# Shaping an antibody Fv against a head-tail adaptor protein

The surface we are looking at belongs to a head-tail adaptor protein from Micrococcaceae. It is a face of beta strands edged by loops, where threonines and greasy side chains lie beside exposed charges. Our binder, an antibody Fv, covers it with both VH and VL.

Here is the target: MTDALHQVMVTAHVPTGATTPAPDGTPTKTRTRIDWGPCNFQPASSTEDRAGKHTVTGEYFISGPLDPRITAGSIITVAGNTYKVKAEPKHFASGILDHTEVNLLQQKG

And here is the starting Fv: VH: QVQLQQSGAELMKPGASVKISCKATGYTAGHDEIEWVKQRPGHGLEWIGEIDIQLGIIHYNEKFKGKATFTADKSSNTAYMQLSSLTSEDSAVYYCARRVELGLKIVYYWGQGTSVTVSS VL: DIKMTQSPSSMYASLGERVTITCKASQDIRNMLNWFQQKPGKSPKTLIYRASNLADGVPSRFSGSGSGQDYSLTISSLEYEDMGIYYCLQHYYAPTTFGSGTKLEIK

The predicted pose of the binder on its target:
Amino acid sequence: MTDALHQVMVTAHVPTGATTPAPDGTPTKTRTRIDWGPCNFQPASSTEDRAGKHTVTGEYFISGPLDPRITAGSIITVAGNTYKVKAEPKHFASGILDHTEVNLLQQKG
Amino acid sequence: QVQLQQSGAELMKPGASVKISCKATGYTAGHDEIEWVKQRPGHGLEWIGEIDIQLGIIHYNEKFKGKATFTADKSSNTAYMQLSSLTSEDSAVYYCARRVELGLKIVYYWGQGTSVTVSS
Amino acid sequence: DIKMTQSPSSMYASLGERVTITCKASQDIRNMLNWFQQKPGKSPKTLIYRASNLADGVPSRFSGSGSGQDYSLTISSLEYEDMGIYYCLQHYYAPTTFGSGTKLEIK
């Protein structure tokens, strides 16, 4: 019930293809901020973590308005949590119910 | 409540550098970033860029690359903006804002502003 | 950069009057628009997020409308505390850009 009704705004930090030096001198990929939504956000799968295993699912699925700006390598935030885009986003631009689908892997802290 | 406290007014000479602080207090339940904005009379408002203190991700408006440098201190939840090679064009009020993203909201909570005056 | 064209630049209005301020974006910003108020000596205050949603603690006489490129802020019945400068802000495209402001004064 609740996961099917969870609508959110999404902040995405999308790679630009450029780099800048980090404080330690290593090249760091630059990013730009893109706002996306409202999106439907839901768990992609369940896991055995209730059985006491250390495997915690951090996989999520999100769909929202068609937005080709969202790419692989994007870092996404949703309501205080950080996610890495898992695989290439799917962009459906058929002209009917155009949307973007993204698989996410939650990042620790 | 969300509050931002900026450092005080600065009177600067041309060619100097200045560092403005923005301390965020009050817990938010969403994700937030610190935005920096320049306000000059007759020139409106200009977005300088943003820093995500927790992720260390920085985005500069191309117009301000080389002029502004962002840093942060996670332990004090304080963001900093340094302006270099000051000229009279840099005289302005500088705001920080806490951009909070939670649910269907993206909402800005503004600091009080820091006036920088560069003597000609 | 997305240009935000705000009008009017200033206006005088009477207490109790309905006031409308508009912003036009140079392209579709998908309702990623904030309205905020700036009063002398005070921090700016967000009024509306996502084009039409009232921010917490903002009086219900404020409302926002529009979509695509065209957006409006309405004050249904003007009060003395509403004097100040009003701005729109789009955050769909980087860099974030702002309207030029509307100074609202009560006659």

Every structure and every effect on binding that follows is computed, not measured. Numbering runs sequentially along each chain; binder residues carry VH or VL, and all others are the target's. Each round makes one mutation in the running best, and we keep it only if predicted binding improves.

## The strand face around Thr11

We begin with VH E33Y in CDR-H1, where the glutamate hydrogen-bonds to His13. Relative to the running best, for now the starting Fv, this is predicted to bind better. The tyrosine keeps that bond, adds one to Thr77, and rests against Thr11 and His13. A ring with a polar tip seems to suit this patch, covering surface while still making hydrogen bonds. We carry E33Y forward.

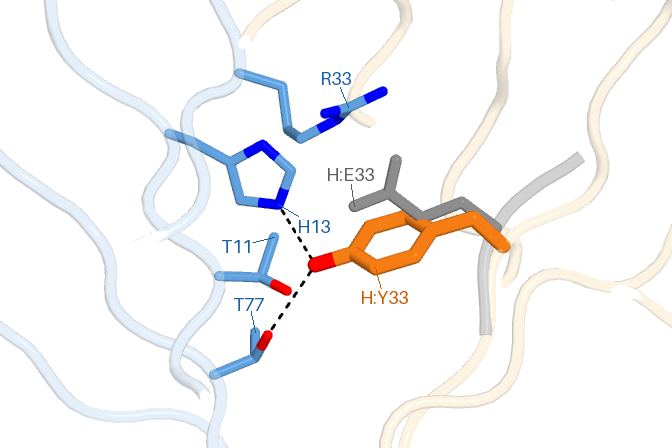
VH E33Y with target Thr11, His13, Arg33 and Thr77; in close-ups the old side chain is gray, the new one orange and the target blue. These views use one predicted model apiece and draw its polar contacts as dashes; some don't hold up in repeat predictions, and the text doesn't count them.

Round two is VH E101V in CDR-H3, replacing a glutamate that hydrogen-bonds to Thr11 and Thr77. The predicted change in binding is essentially none. Valine gives up those bonds and leans on Met9, so perhaps the hydrophobic contact offsets the polar loss. The glutamate stays.

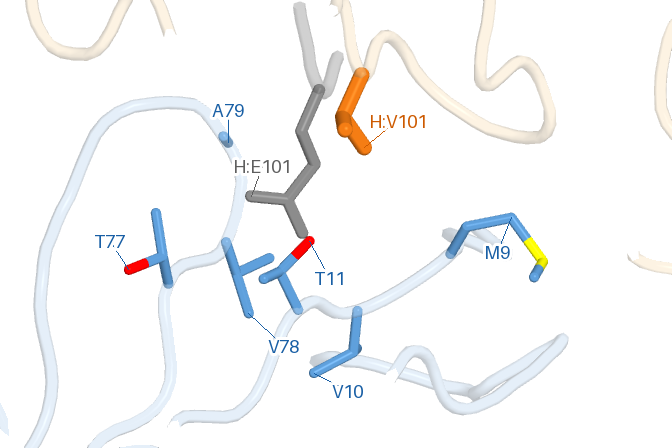
VH E101V with target Met9, Thr11 and Thr77.

Nearby, VH Gly103 makes a backbone-to-backbone hydrogen bond with Met9, and we try G103V. The binder bearing it is predicted to engage the target far less tightly than the running best does. The bond survives and valine meets Val8, but VH Leu104 loses Pro38 and VH Ile106 loses Asp35. The loop probably needs glycine's small size or backbone freedom to seat those neighbors.

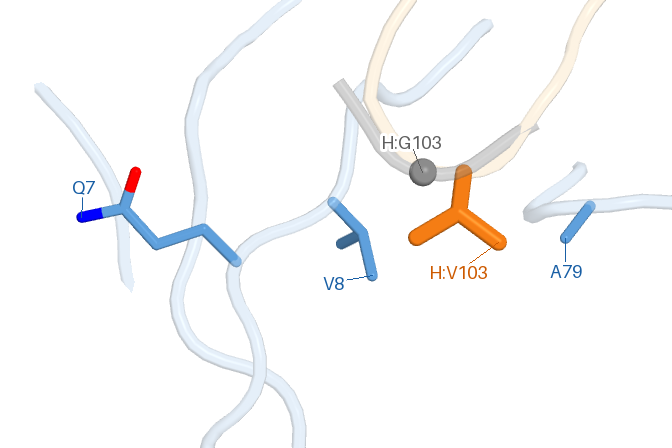
VH G103V with target Gln7, Val8 and Ala79.

## The Arg33 strand and the flanking loops

In CDR-L3, VL Ala94 pairs its backbone with that of Arg33. The mutation is A94L. If tested, it is expected to come out behind the running best. Leucine lies against Arg33, but the pairing disappears, as do the backbone bonds from VL His91 to Arg33 and VL Tyr92 to Asp35. The extra bulk seems to pry the loop off the strand.

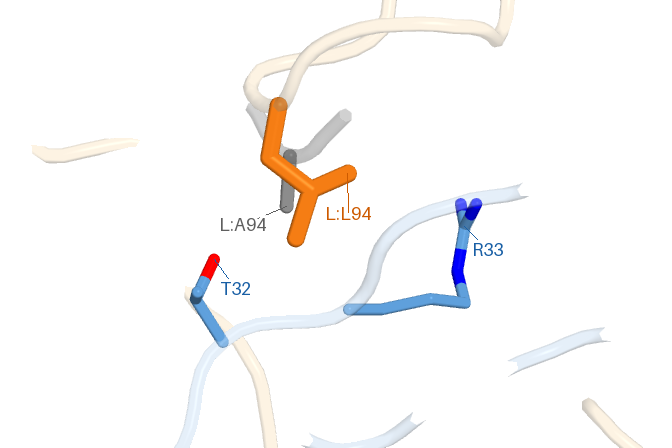
VL A94L with target Thr32 and Arg33.

Round five, VH G30P, changes a CDR-H1 glycine that only grazes Gly80. This is predicted to be a poorer binder than the running best. Proline makes firmer contact with Gly80, while VH His59 loses its hydrogen bond to His13. A stiffer backbone may shift how VH sits.

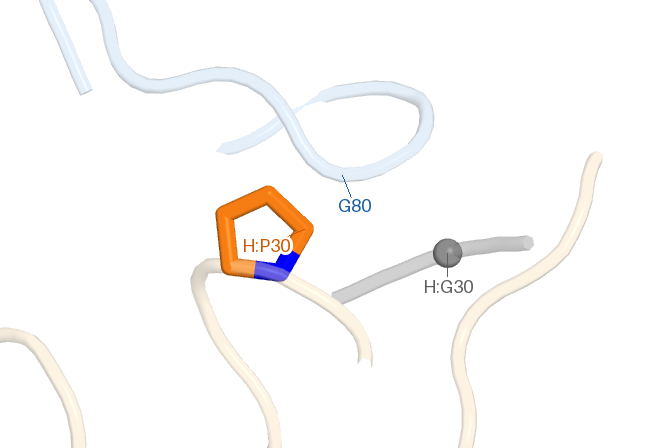
VH G30P with target Gly80, the old binder laid onto the new pose.

Next comes VL Y92W. The tyrosine rests against Arg69, and its backbone bonds to both Arg69 and the Asp35 backbone. Relative to the running best, the mutant is predicted to bind far worse. Tryptophan retains the Arg69 contacts, but the Asp35 bond goes, and VL Arg30 leaves Pro65. As in round four, added bulk appears to disturb backbone pairing.

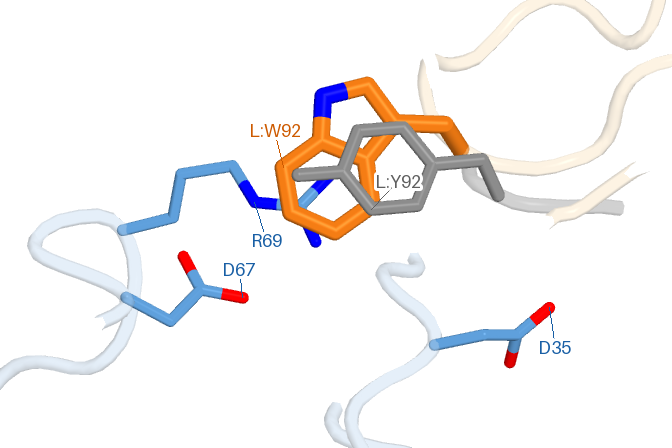
VL Y92W with target Asp35, Asp67 and Arg69.

VL Thr96 hydrogen-bonds to Arg33, and round seven makes it aspartate, T96D. We get a predicted decrease in binding. A salt bridge to Arg33 does form, yet VH Arg99 no longer lies against that arginine, and VH Ile106 loses Asp35. The short aspartate may make its bridge only by unsettling the surrounding packing.

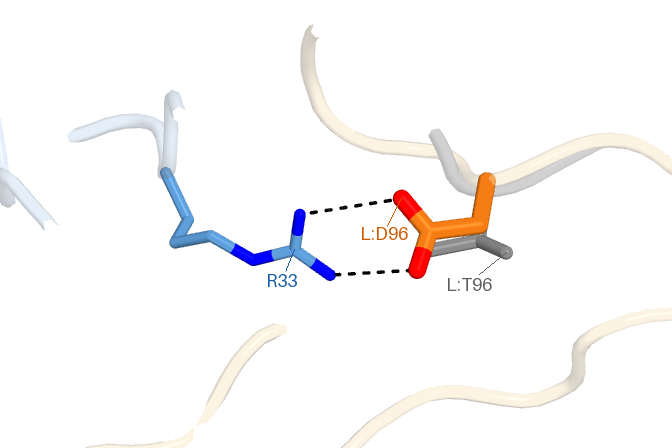
VL T96D with target Arg33.

## From Thr82 across to Met9

In CDR-H2, VH Leu55 sits against Thr82, and the mutation is L55Q. This binder is expected to hold the target less tightly than the running best does. Glutamine hydrogen-bonds to Thr82, while VH His59 loses its bond to His13 and its contact with Arg31. Nonpolar cover may be worth more here than a hydrogen bond that competes with water.

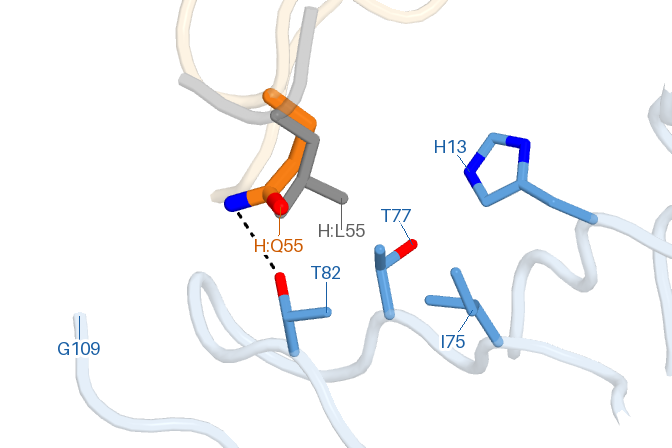
VH L55Q with target His13, Ile75, Thr77 and Thr82.

Round nine is VH R99N. This CDR-H3 arginine hydrogen-bonds to Thr11, forms a salt bridge with Asp35, and lies against Arg33 despite their like charges. In a test, we would expect the mutant to fall far behind the running best. Asparagine only brushes Arg33 and Asp35, and VH His31 and VH His59 also lose contacts. A new salt bridge from VH Glu35 to Arg33 does not make up for it. Arginine's reach and charge probably both matter.

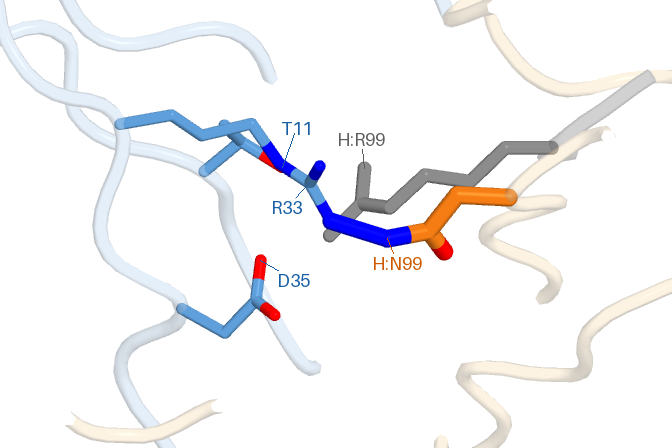
VH R99N with target Thr11, Arg33 and Asp35.

VH Leu104 nestles against Gln7, Val8 and Pro38, and we try L104W. It is modelled as a weaker binder than the running best. Tryptophan holds on to Gln7 alone, and VH Ile106 loses Asp35. The broad ring apparently cannot settle where the branched leucine does.

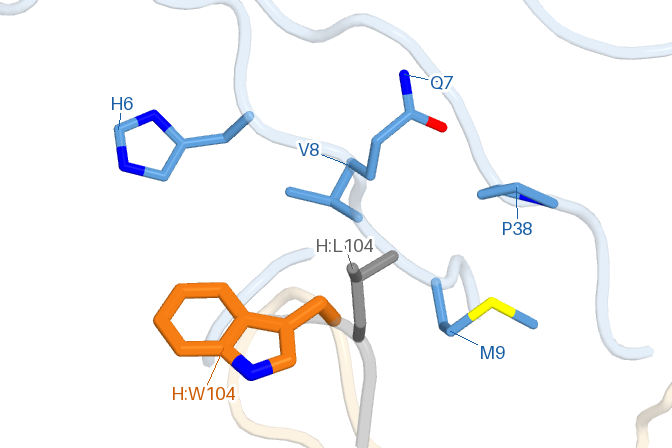
VH L104W with target Gln7, Val8 and Pro38.

Over in CDR-L1, VL Met32 stretches across Met9, Asp35, Trp36 and Gly37. The mutation is M32L. Compared with the running best, it is predicted to bind worse. Leucine keeps Met9 and Asp35 but misses Trp36 and Gly37, and VL Arg50 shifts from Met9 to Pro38. Methionine's longer, flexible chain seems to follow this surface better.

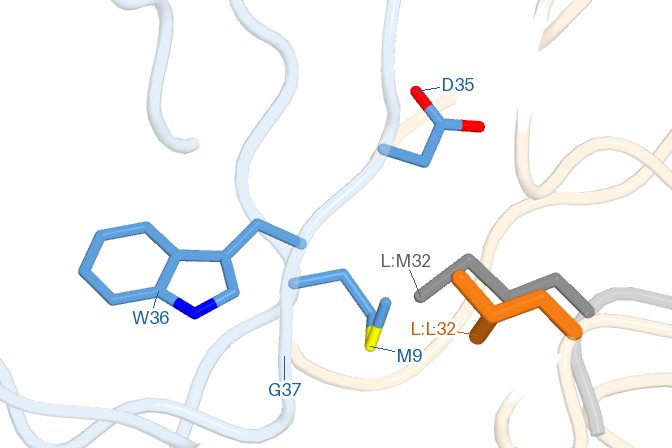
VL M32L with target Met9, Asp35, Trp36 and Gly37.

Round twelve returns to VH Leu104, with its Gln7, Val8 and Pro38 contacts, for L104Y. The computed effect on binding is a decrease. Tyrosine merely skims Gln7 and Met9. Both aromatics give up Val8 and Pro38, which suggests that this spot prefers a compact aliphatic shape.

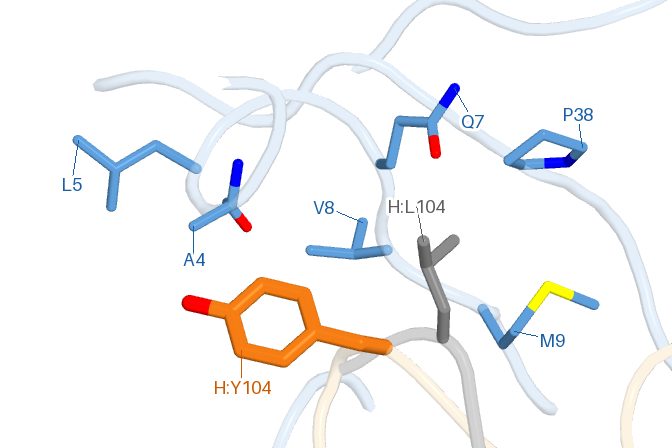
VH L104Y with target Gln7, Val8, Met9 and Pro38.

## The Gly80 turn and the Arg33 to Asp35 stretch

VH His31 lies against Thr77 and Gly80, and round thirteen is H31Y. The resulting binder is predicted to engage less tightly than the running best does. Tyrosine touches the same residues. Farther off, VH Glu101 gains contact with Val10, while VL Arg30 loses Pro65 and VL Tyr93 loses Ile34. The local contacts offer no clear explanation.

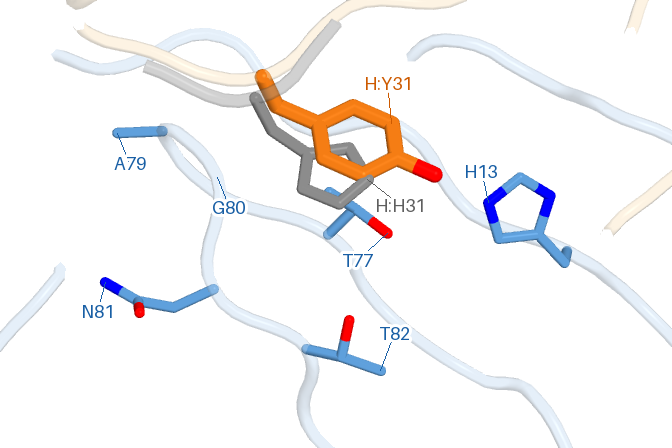
VH H31Y with target Thr77, Gly80, Asn81 and Thr82.

Now VL T96Y replaces the threonine that hydrogen-bonds to Arg33. If tested, it is expected to land far behind the running best. Tyrosine hardly reaches Arg33 or Asp35. Hydrogen bonds from VH His59 to His13, VH Arg99 to Thr11 and VH Glu101 to Thr77 all vanish, and VH Glu101 ends up near the like-charged Asp35. The ring is probably too large for this site, displacing VH.

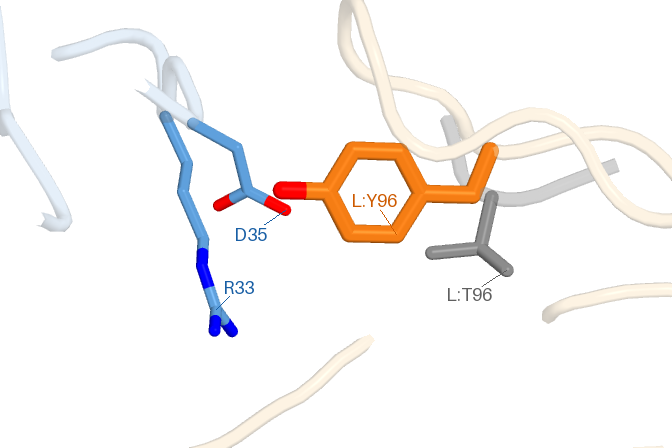
VL T96Y with target Arg33 and Asp35.

Round fifteen is VL Y93T, at a CDR-L3 tyrosine that rests on Ile34. This is predicted to be a better binder than the running best. Threonine makes only glancing contact with Arg33, Ile34 and Arg69, but across the interface VH His31 gains hydrogen bonds to Thr82 and the Gly80 backbone. Removing the ring may let the whole Fv settle, although that link is indirect. We carry Y93T forward alongside VH E33Y.

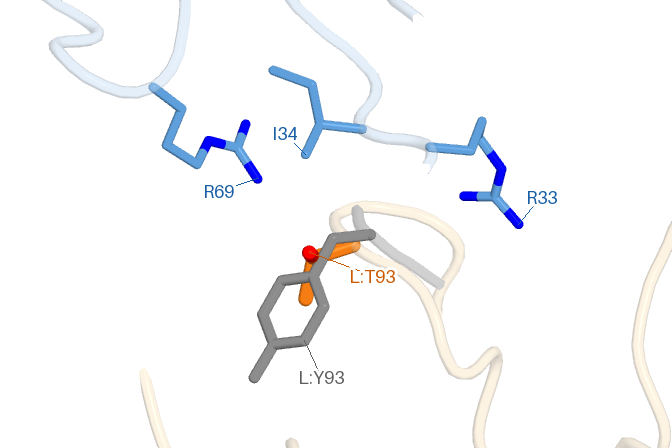
VL Y93T with target Arg33, Ile34 and Arg69.

VH R99E reverses the charge of the arginine that contacts Thr11, Arg33 and Asp35. Relative to the running best, it is expected to bind far worse. No reliable bound arrangement emerges, so we have no new contacts to read. Plausibly glutamate, like asparagine, loses the bridge to Asp35, and it may repel that residue too.

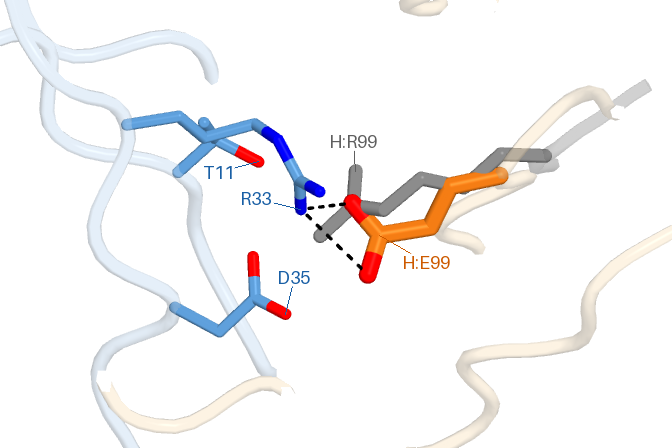
VH R99E with target Thr11, Arg33 and Asp35.

With VL T96E, we again replace the threonine hydrogen-bonded to Arg33. Predicted binding is about unchanged. Glutamate forms a salt bridge with Arg33 and lies along it, while VH Glu50 loses its own close packing there. Its longer reach may fit more easily than aspartate's, but it seems only to trade one contact for another. The threonine stays.

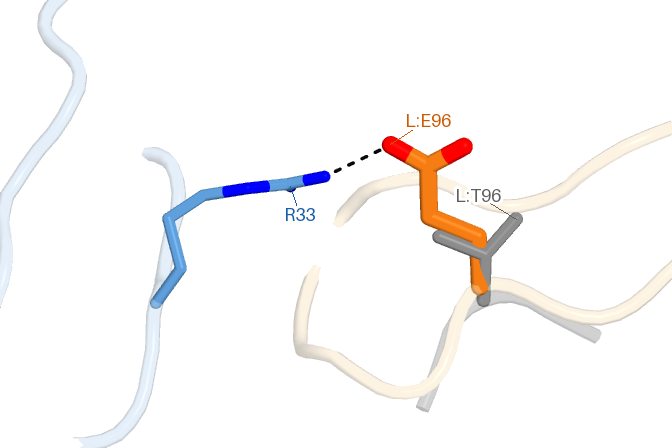
VL T96E with target Arg33.

## The whole interface

The best design overall carries VH E33Y and VL Y93T. It is predicted to bind better than the starting Fv, and its interface is modelled with confidence.

Here is its sequence: VH: QVQLQQSGAELMKPGASVKISCKATGYTAGHDYIEWVKQRPGHGLEWIGEIDIQLGIIHYNEKFKGKATFTADKSSNTAYMQLSSLTSEDSAVYYCARRVELGLKIVYYWGQGTSVTVSS VL: DIKMTQSPSSMYASLGERVTITCKASQDIRNMLNWFQQKPGKSPKTLIYRASNLADGVPSRFSGSGSGQDYSLTISSLEYEDMGIYYCLQHYTAPTTFGSGTKLEIK

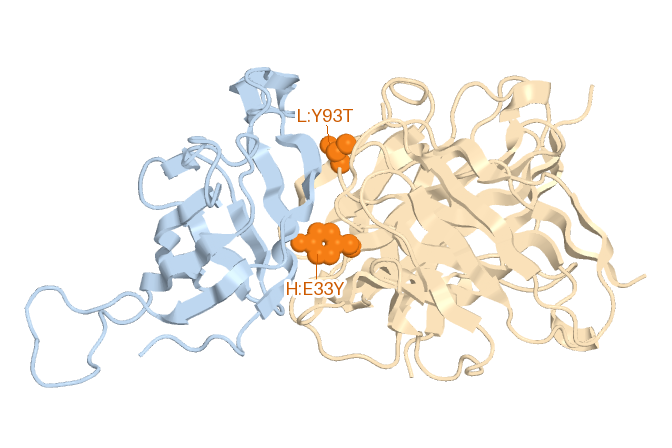
The final complex, with the target pale blue, the binder pale orange and the side chains changed from the start as orange spheres.

So what does this target want? At the center, the predictions favor a long positive side chain, VH Arg99, reaching Asp35 and Thr11. Arg33 is met by VH Glu50 and a small polar VL Thr96, and adding another acid there brings no predicted gain. Backbone bonds matter as well: they are best served by glycine at VH 103, against Met9, and by alanine at VL 94 and tyrosine at VL 92, along the Arg33 strand. Between those two, the smaller threonine is favored at VL 93.

Around that center, the predictions favor tyrosine at VH 33 for Thr11 and Thr77, histidine at VH 31 beside a flexible VH Gly30, leucines at VH 55 and VH 104, and methionine at VL 32. VH 101 tolerates either glutamate or valine. The predictions argue against shortening or reversing the charge of VH Arg99, putting large rings at VL 96 or VH 104, and adding bulk where the binder's backbone meets the target's.